# Designing a minibinder against EutP

The target is the ethanolamine utilization protein EutP from Eubacteriales.

Target sequence: MRTKRIMVIGAGGSGKTTLAHALNGDHSPVKRTPCLVYGARTIDAPAAYLESPWMVQHLIAEAQNASYVLMLVDQTKTREVYSPGFALAFRAPVIGVITKAGKSREQLERCEKELLKAGVQPPFYRVVFPSGEGLDELERRLNSY

Starting binder: MEELIRKLKEIKREVKENPSNARELRRLARRFHRELKKFVRENGSDDPDIAYAIGYAKALVDADDDELRIRARNMYLFLKFFIQYLEAQ

The predicted pose of the binder on its target:
Amino acid sequence: MRTKRIMVIGAGGSGKTTLAHALNGDHSPVKRTPCLVYGARTIDAPAAYLESPWMVQHLIAEAQNASYVLMLVDQTKTREVYSPGFALAFRAPVIGVITKAGKSREQLERCEKELLKAGVQPPFYRVVFPSGEGLDELERRLNSY
Amino acid sequence: MEELIRKLKEIKREVKENPSNARELRRLARRFHRELKKFVRENGSDDPDIAYAIGYAKALVDADDDELRIRARNMYLFLKFFIQYLEAQ
């Protein structure tokens, strides 16, 4: 039986590749590439795929073979990345992940509002690297039925 | 532009016909890269999507054989949507 990969998307610097490596158990150096990166468990999409409509179409097509789409929002950034309803284009379940999670409730609420506006349903998962705080809860969700 | 699109469509078809042949996929990636660079050199362009496609093609040329085979479907889809983008310009 073929195991479907988990697609990971987000803006540049949002922690996409770090999360993908953690999920894959991969300690290799991070390499930048304009191509999608296929790991043992993940498809890591370059941030540029979110910046052009034809590239988003390509991303949606690739996600047809994904078990989940992880949509990342960086809690330390104020600029919104996702348009309203963006998540609704994916057939796979979309899970919202808030990276670089800190103690600011204002910033956390802003991330949650962006994910909700994009069409992502709660609960949202907060993860912090390099400590790995929050990763176990995300893993349990990814392994649930 | 019409000639570039025609050549890219040929490359796309050949990628679909050779999905596991790394040698052929690399040859097609080199052709893709070369045709884009030729187009920019001859016509001038500051289109960031064409610039991205040049980098994408170069990354495929430089990938190892196993990575190329894994990316064959990705390369096909990239060409499909990039051609549609060029046709809409």
């Amino acid at each position: 039986m073929r195991t479907k990969r988990i697609m990971v998307i987000g803006a540049g610097g949002s922690g996409k590749t770090t999360l993908a490596h953690a999920l894959n158990g991969d300690h290799s150096p991070v390499k930048r590439t304009p191509c999608l990166v296929y790991g043992a468990r993940t498809i890591d999409a370059p941030a540029a795929y979110l910046e052009s409509p034809w590239m988003v179409q390509h991303l949606i097509a690739e996600a047809q073979n994904a078990s989940y789409v992880l949509m990342l929002v960086d809690q330390t950034k104020t600029r919104e990345v996702y348009s309203p309803g963006f998540a609704l284009a994916f057939r796979a379940p979309v899970i919202g992940v808030i990276t670089k999670a800190g103690k600011s409730r204002e910033q956390l609420e802003r991330c949650e509002k962006e994910l909700l506006k994009a069409g992502v349903q709660p609960p949202f998962y907060r993860v912090v690297f390099p400590s790995g705080e929050g990763l176990d809860e995300l893993e349990r969700r990814l392994n649930s039925y | 532009m019409e000639e570039l699109i025609r050549k890219l469509k040929e490359i796309k078809r050949e990628v679909k016909e050779n999905p596991s042949n790394a040698r052929e996929l690399r040859r097609l990636a080199r052709r893709f890269h070369r045709e884009l660079k030729k187009f920019v050199r001859e016509n001038g362009s500051d289109d960031p999507d064409i610039a991205y496609a040049i980098g994408y093609a170069k990354a495929l040329v430089d990938a190892d054989d196993d990575e190329l085979r894994i990316r064959a479907r990705n390369m096909y889809l990239f060409l499909k949507f990039f051609i549609q983008y060029l046709e809409a310009q």

Every structure and every effect on binding here comes from computer prediction, not from experiment.

## The surface around the target's W54 and H58

We begin with F78T and F81P in the binder, a pair predicted to be very harmful. Both phenylalanines sit on helix 4, F78 against the target's W54 and H58, and F81 against its Q57, H58 and A61. The variant has no reliable docked position. Both rings are gone, and proline may also distort the helix.

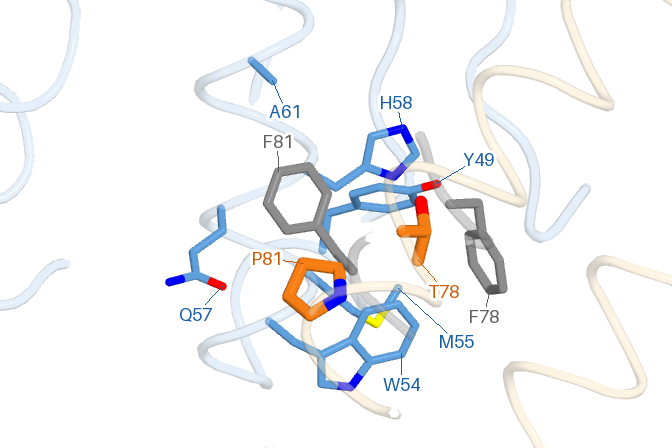
F78T and F81P overlaid on the earlier pose, with old side chains in gray, new ones in orange and target residues, including W54 and H58, in blue. Only one of the repeated predictions is pictured each time, with dashes for its possible hydrogen bonds; the text follows the consensus of the predictions, so the two can differ.

Next, again from the starting design, G55H with F81M is computed to be strongly unfavorable. G55, on helix 3, only grazes the target's P34, and histidine may not fit there. Methionine keeps position 81 hydrophobic but lacks a flat ring. No convincing complex emerges to tell these explanations apart.

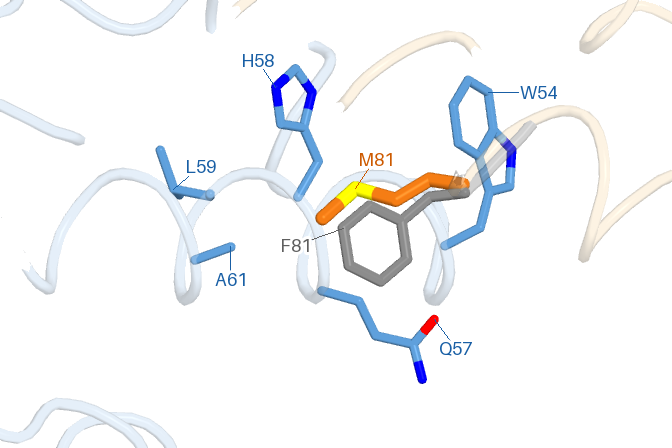
F81M overlaid on the earlier pose, near the target's W54, Q57, H58 and A61.

Y52N with F78I is predicted to do severe harm. The binder's Y52, on helix 3, hydrogen-bonds to the backbone of the target's P34 and lies against P34, A48 and M55. Asparagine is probably too short for that job, while isoleucine removes the ring at 78. The docking becomes uncertain.

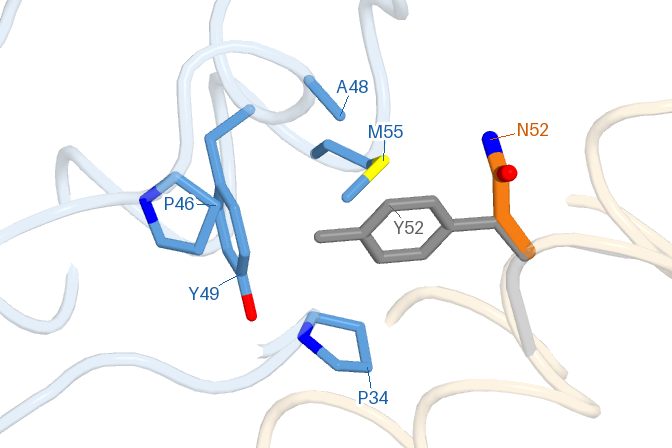
Y52N overlaid on the earlier pose, beside the target's P34, A48 and M55.

For R71T with F81S, the computed effect is highly unfavorable. R71, on helix 4, rests on the target's C35 and Y38 and hydrogen-bonds to the backbone of L36. Small polar residues plausibly fall short at both sites, and the binder has no dependable placement.

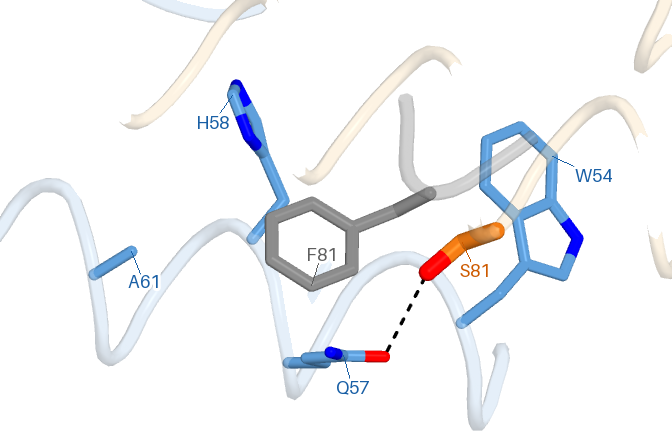
F81S with the target's W54, Q57, H58 and A61.

Now take F78K and Y85R, predicted to be very harmful. Both original rings lie against the target's W54 from helix 4. Positive charges can pair with tryptophan, but here no clear binding mode survives, suggesting that this patch prefers aromatic packing.

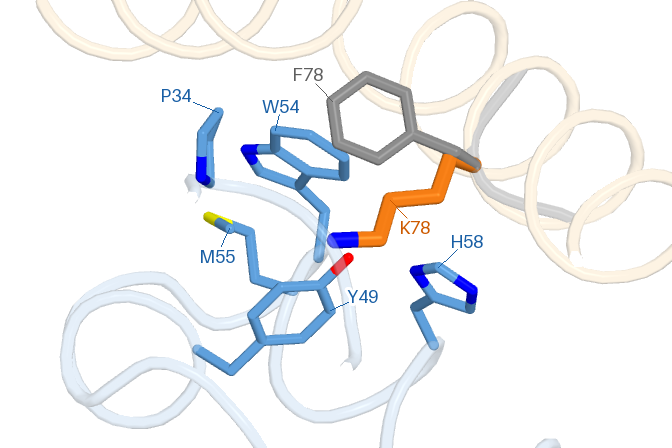
F78K overlaid on the earlier pose, near the target's W54 and H58.

A59S with Y85T is computed to be deeply unfavorable. A59, on helix 3, touches the target's P34, so serine puts a hydroxyl at a nonpolar contact. Threonine takes a ring away from W54. Either could account for the unresolved docking.

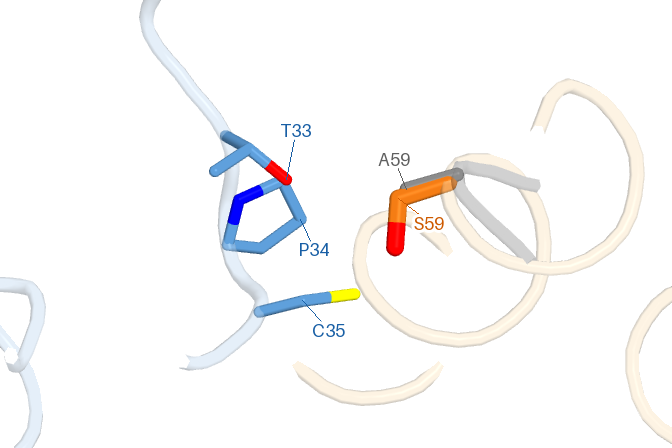
A59S overlaid on the earlier pose, beside the target's T33, P34 and C35.

## The target's P34 loop and neighboring helices

Y52M with R71S is predicted to be harmful, although the binder stays docked. M52 only brushes the target's P34, A48 and M55, and S71 hardly reaches Y38. The hydrogen bonds to the P34 and L36 backbones disappear. The binder's F78 picks up M55, apparently too little compensation.

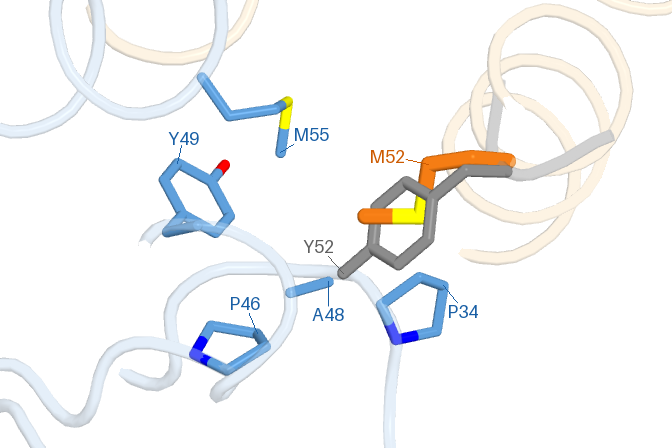
Y52M with the target's P34, A48 and M55.

The computed result for L77K with F81S is strongly unfavorable. L77, on helix 4, lies across the target's H58, A61 and E62. Lysine might in principle pair with E62, but these substitutions strip hydrophobic cover from H58 and A61, and no trustworthy complex forms.

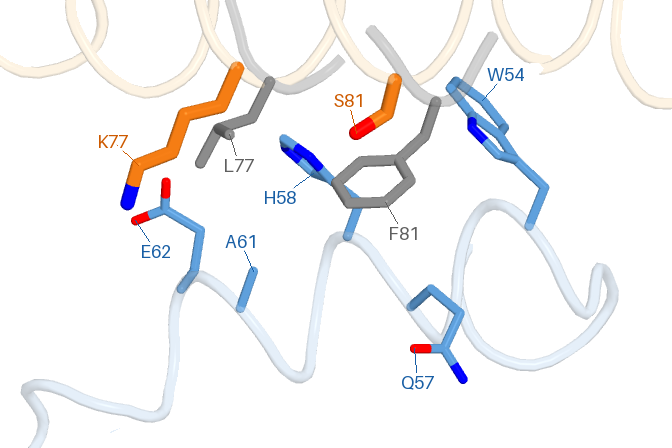
L77K and F81S near the target's H58, A61 and E62.

What about F78Y with F81G? The prediction is that they are very harmful. Tyrosine preserves the ring facing the target's W54 and H58, but glycine removes the side chain at 81 and tends to loosen helices. That makes glycine the likelier cause of the uncertain docking.

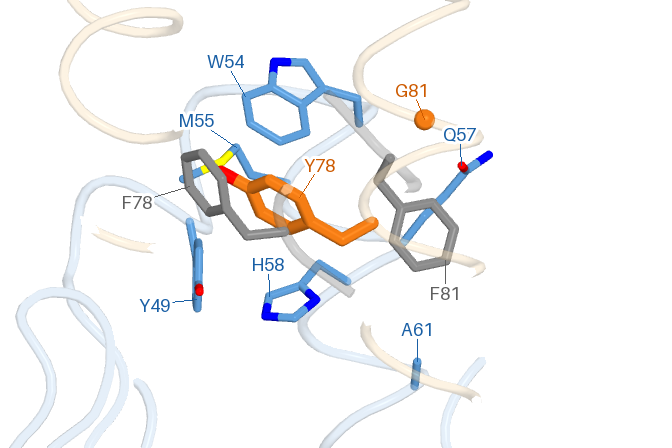
F78Y and F81G near the target's W54, Q57, H58 and A61.

I70F with L77F is computed to be unfavorable. Position 70, on helix 4, meets the target's Y38 with either residue. F77, however, only skims H58 and E62 and loses A61, so extra bulk seems to fit less well than leucine.

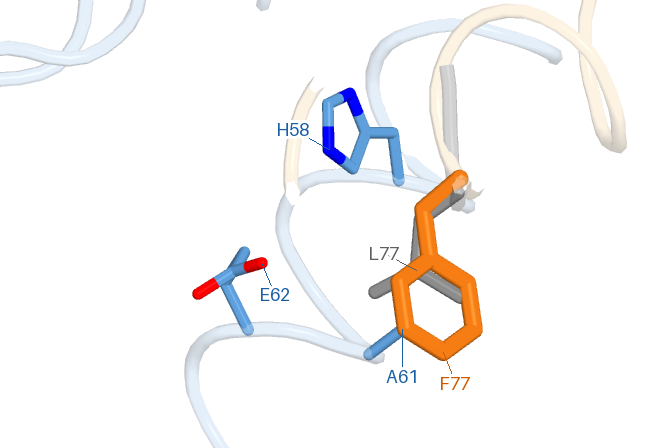
L77F with the target's H58, A61 and E62.

Y52M returns alongside F82L, and the predicted harm is large. Methionine lacks the hydroxyl that tyrosine offers the target's P34 backbone, and leucine replaces a helix 4 ring lying on W54. The docking is now unreliable, whereas it survived Y52M with R71S, hinting that F82 matters.

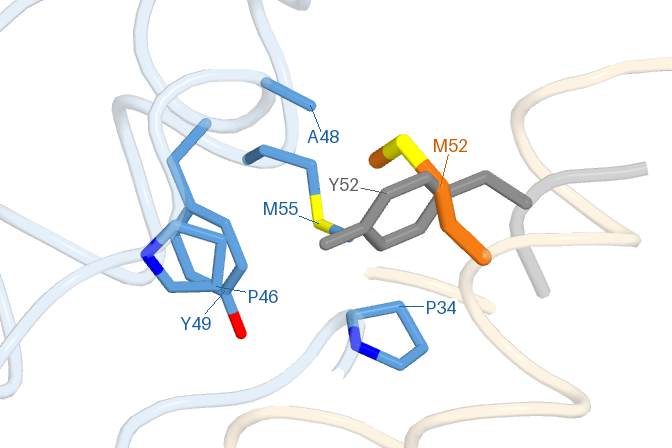
Y52M near the target's P34, A48 and M55.

Combining L77I and F78M is predicted to be harmful. M78 still reaches the target's W54 and H58, but I77 keeps only H58, giving up A61 and E62. Shape seems to count as well as hydrophobicity, since isoleucine branches closer to the backbone than leucine.

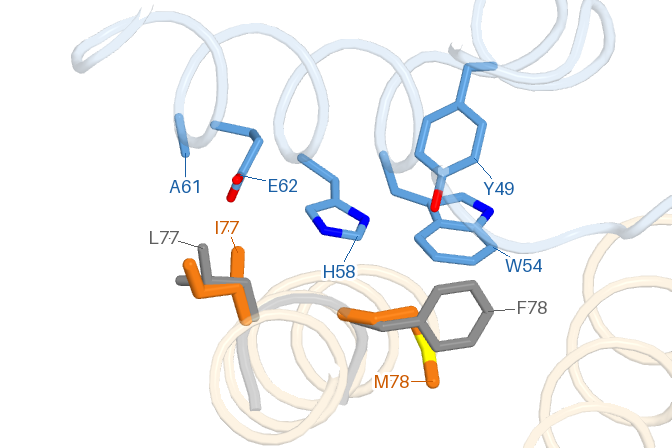
L77I and F78M with the target's W54, H58, A61 and E62.

Y52I with F81T is computed to be highly unfavorable. Short, branched side chains replace the rings at the target's P34 and H58. They probably cannot cover the same surface, and the binder finds no convincing position.

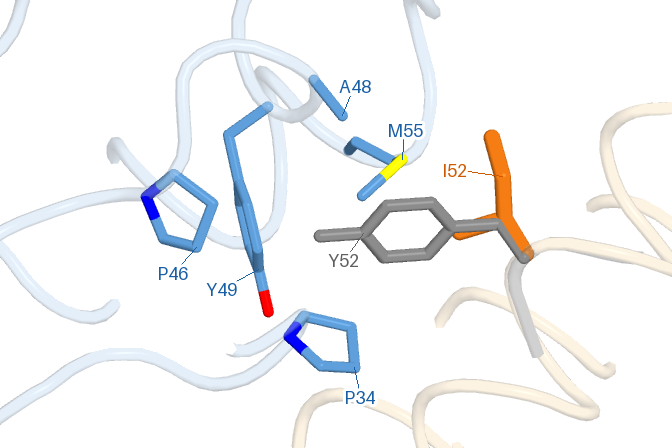
Y52I overlaid on the earlier pose, beside the target's P34, A48 and M55.

## Helix 3 and the start of helix 4

Y56V with V61A, both on the binder's helix 3, is predicted to be helpful. Y56 lies against the target's P34 and C35, while V56 keeps only P34. Binder position 61 has no lasting target contact before or after. The contacts do not explain the gain. This variant becomes the current lead.

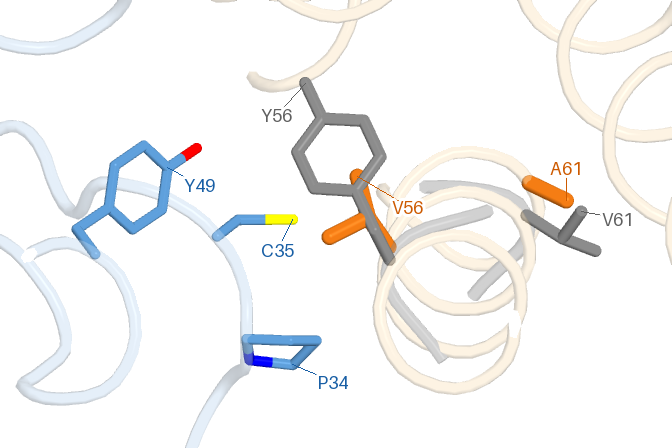
Y56V and V61A, with the target's P34, C35 and Y49.

On that background, D49L with A59T is computed to be strongly unfavorable. D49, on helix 3, hydrogen-bonds to the target's S52 and W54 and rests against W54. Leucine cannot make those bonds, and threonine may crowd P34. No reliable complex remains.

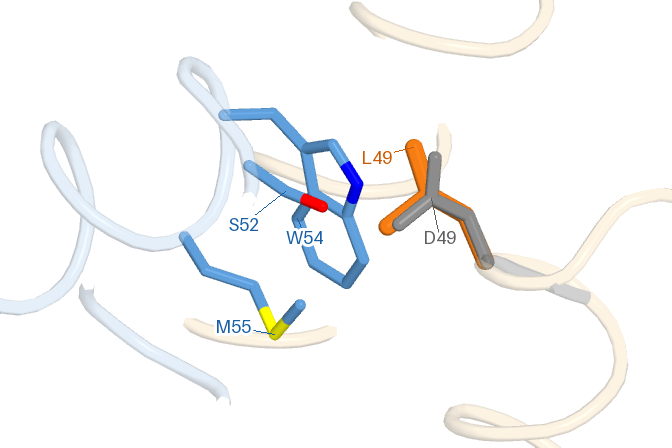
D49L overlaid on the earlier pose, near the target's S52, W54 and M55.

G55P with N74S is computed to be strongly favorable. Position 55 still just grazes the target's P34. In the current lead, N74 on helix 4 touches Y38 and hydrogen-bonds to H58. S74 keeps both interactions and adds a backbone hydrogen bond with H58. Serine may allow a closer approach, and proline may reshape helix 3, but we cannot divide the credit. Both join the current lead.

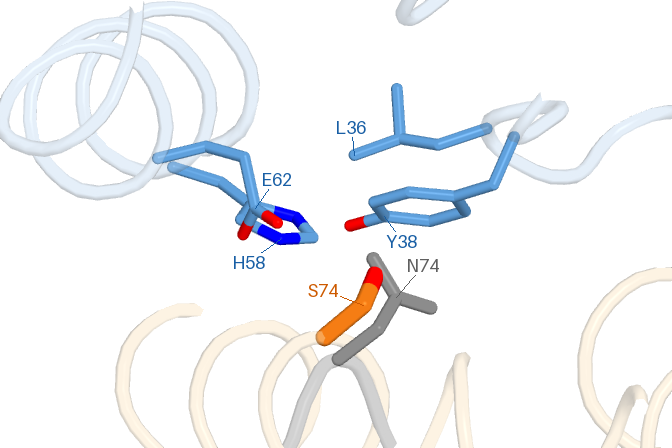
N74S with the target's L36, Y38, H58 and E62.

Adding V15A and R71Q is predicted to be helpful. Position 15, on helix 1, has no persistent target contact either way. Q71 preserves arginine's hydrogen bond to the target's L36 backbone and its packing on Y38, so the charge appears dispensable. The binder's L60 also gains contact with C35, which may contribute. We carry both substitutions forward.

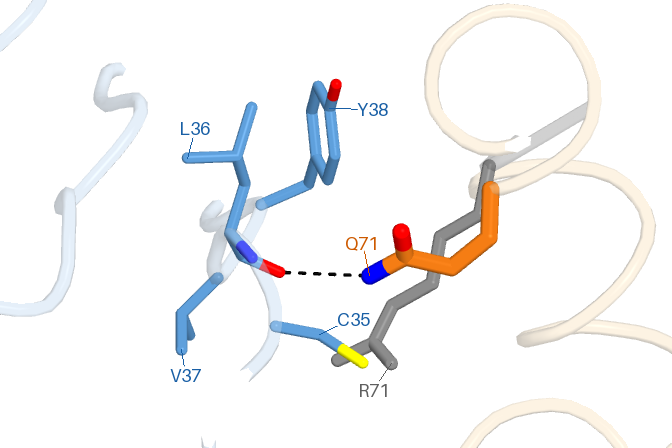
R71Q with the target's C35, L36, V37 and Y38.

## The aromatic face of helix 4

Against this current lead, F78Y with F82M is predicted to be harmful. Y78 keeps the target's Y49, W54 and H58, which F78 now touches, and adds M55. M82 still meets W54. The contacts offer no clear explanation, though methionine may cover tryptophan less well than a ring does.

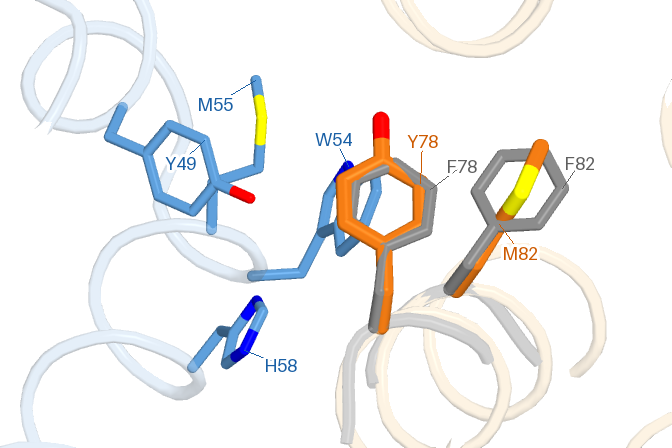
F78Y and F82M with the target's Y49, W54, M55 and H58.

D49G with F81N is computed to be very unfavorable. Glycine cannot supply aspartate's side-chain hydrogen bonds to the target's S52 and W54. Asparagine replaces a ring that now spans W54, Q57, H58 and A61. With both changed, the binder has no dependable placement.

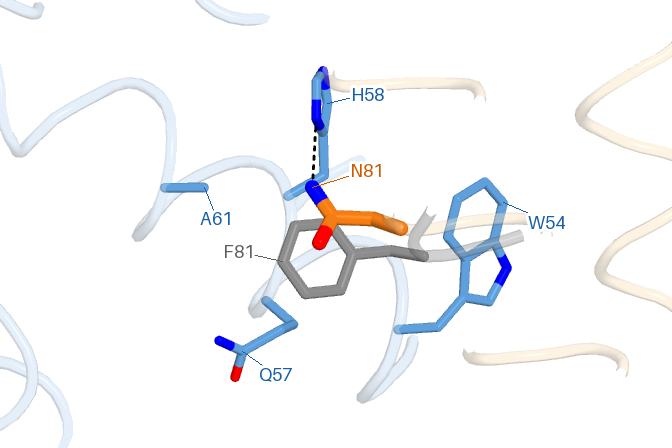
F81N near the target's W54, Q57, H58 and A61.

## What this target wants

The best design carries V15A, G55P, Y56V, V61A, R71Q and N74S. Its modelled interface is confident, and it is predicted to be far better than the start.

Final binder: MEELIRKLKEIKREAKENPSNARELRRLARRFHRELKKFVRENGSDDPDIAYAIPVAKALADADDDELRIQARSMYLFLKFFIQYLEAQ

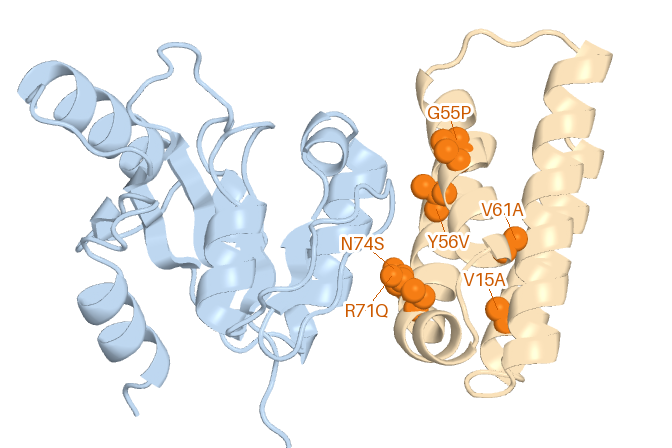
The final complex, with the target in pale blue, the binder in pale orange and side chains that differ from the start as orange spheres.

Substitutions always come in pairs here, so single-position lessons are inferences. The predictions favor an aromatic face on helix 4, with F78, F81, F82 and Y85 around the target's W54, and L77 across its H58, A61 and E62. Every variant replacing F81 loses reliable docking.

They also favor well-placed hydrogen bonds: the binder's D49 to the target's S52 and W54, Y52 to the P34 backbone, Q71 to the L36 backbone, and S74 to H58. Modest nonpolar side chains complete the fit, with V56 and A59 on the target's P34, L60 on C35 and I70 on Y38. P55 accompanies S74 in the largest predicted gain.

The changes to avoid, by these predictions, are replacing the rings at 52, 78, 81, 82 and 85, reshaping L77, adding a hydroxyl at 59, and removing the hydrogen-bonding reach of positions 49 and 71.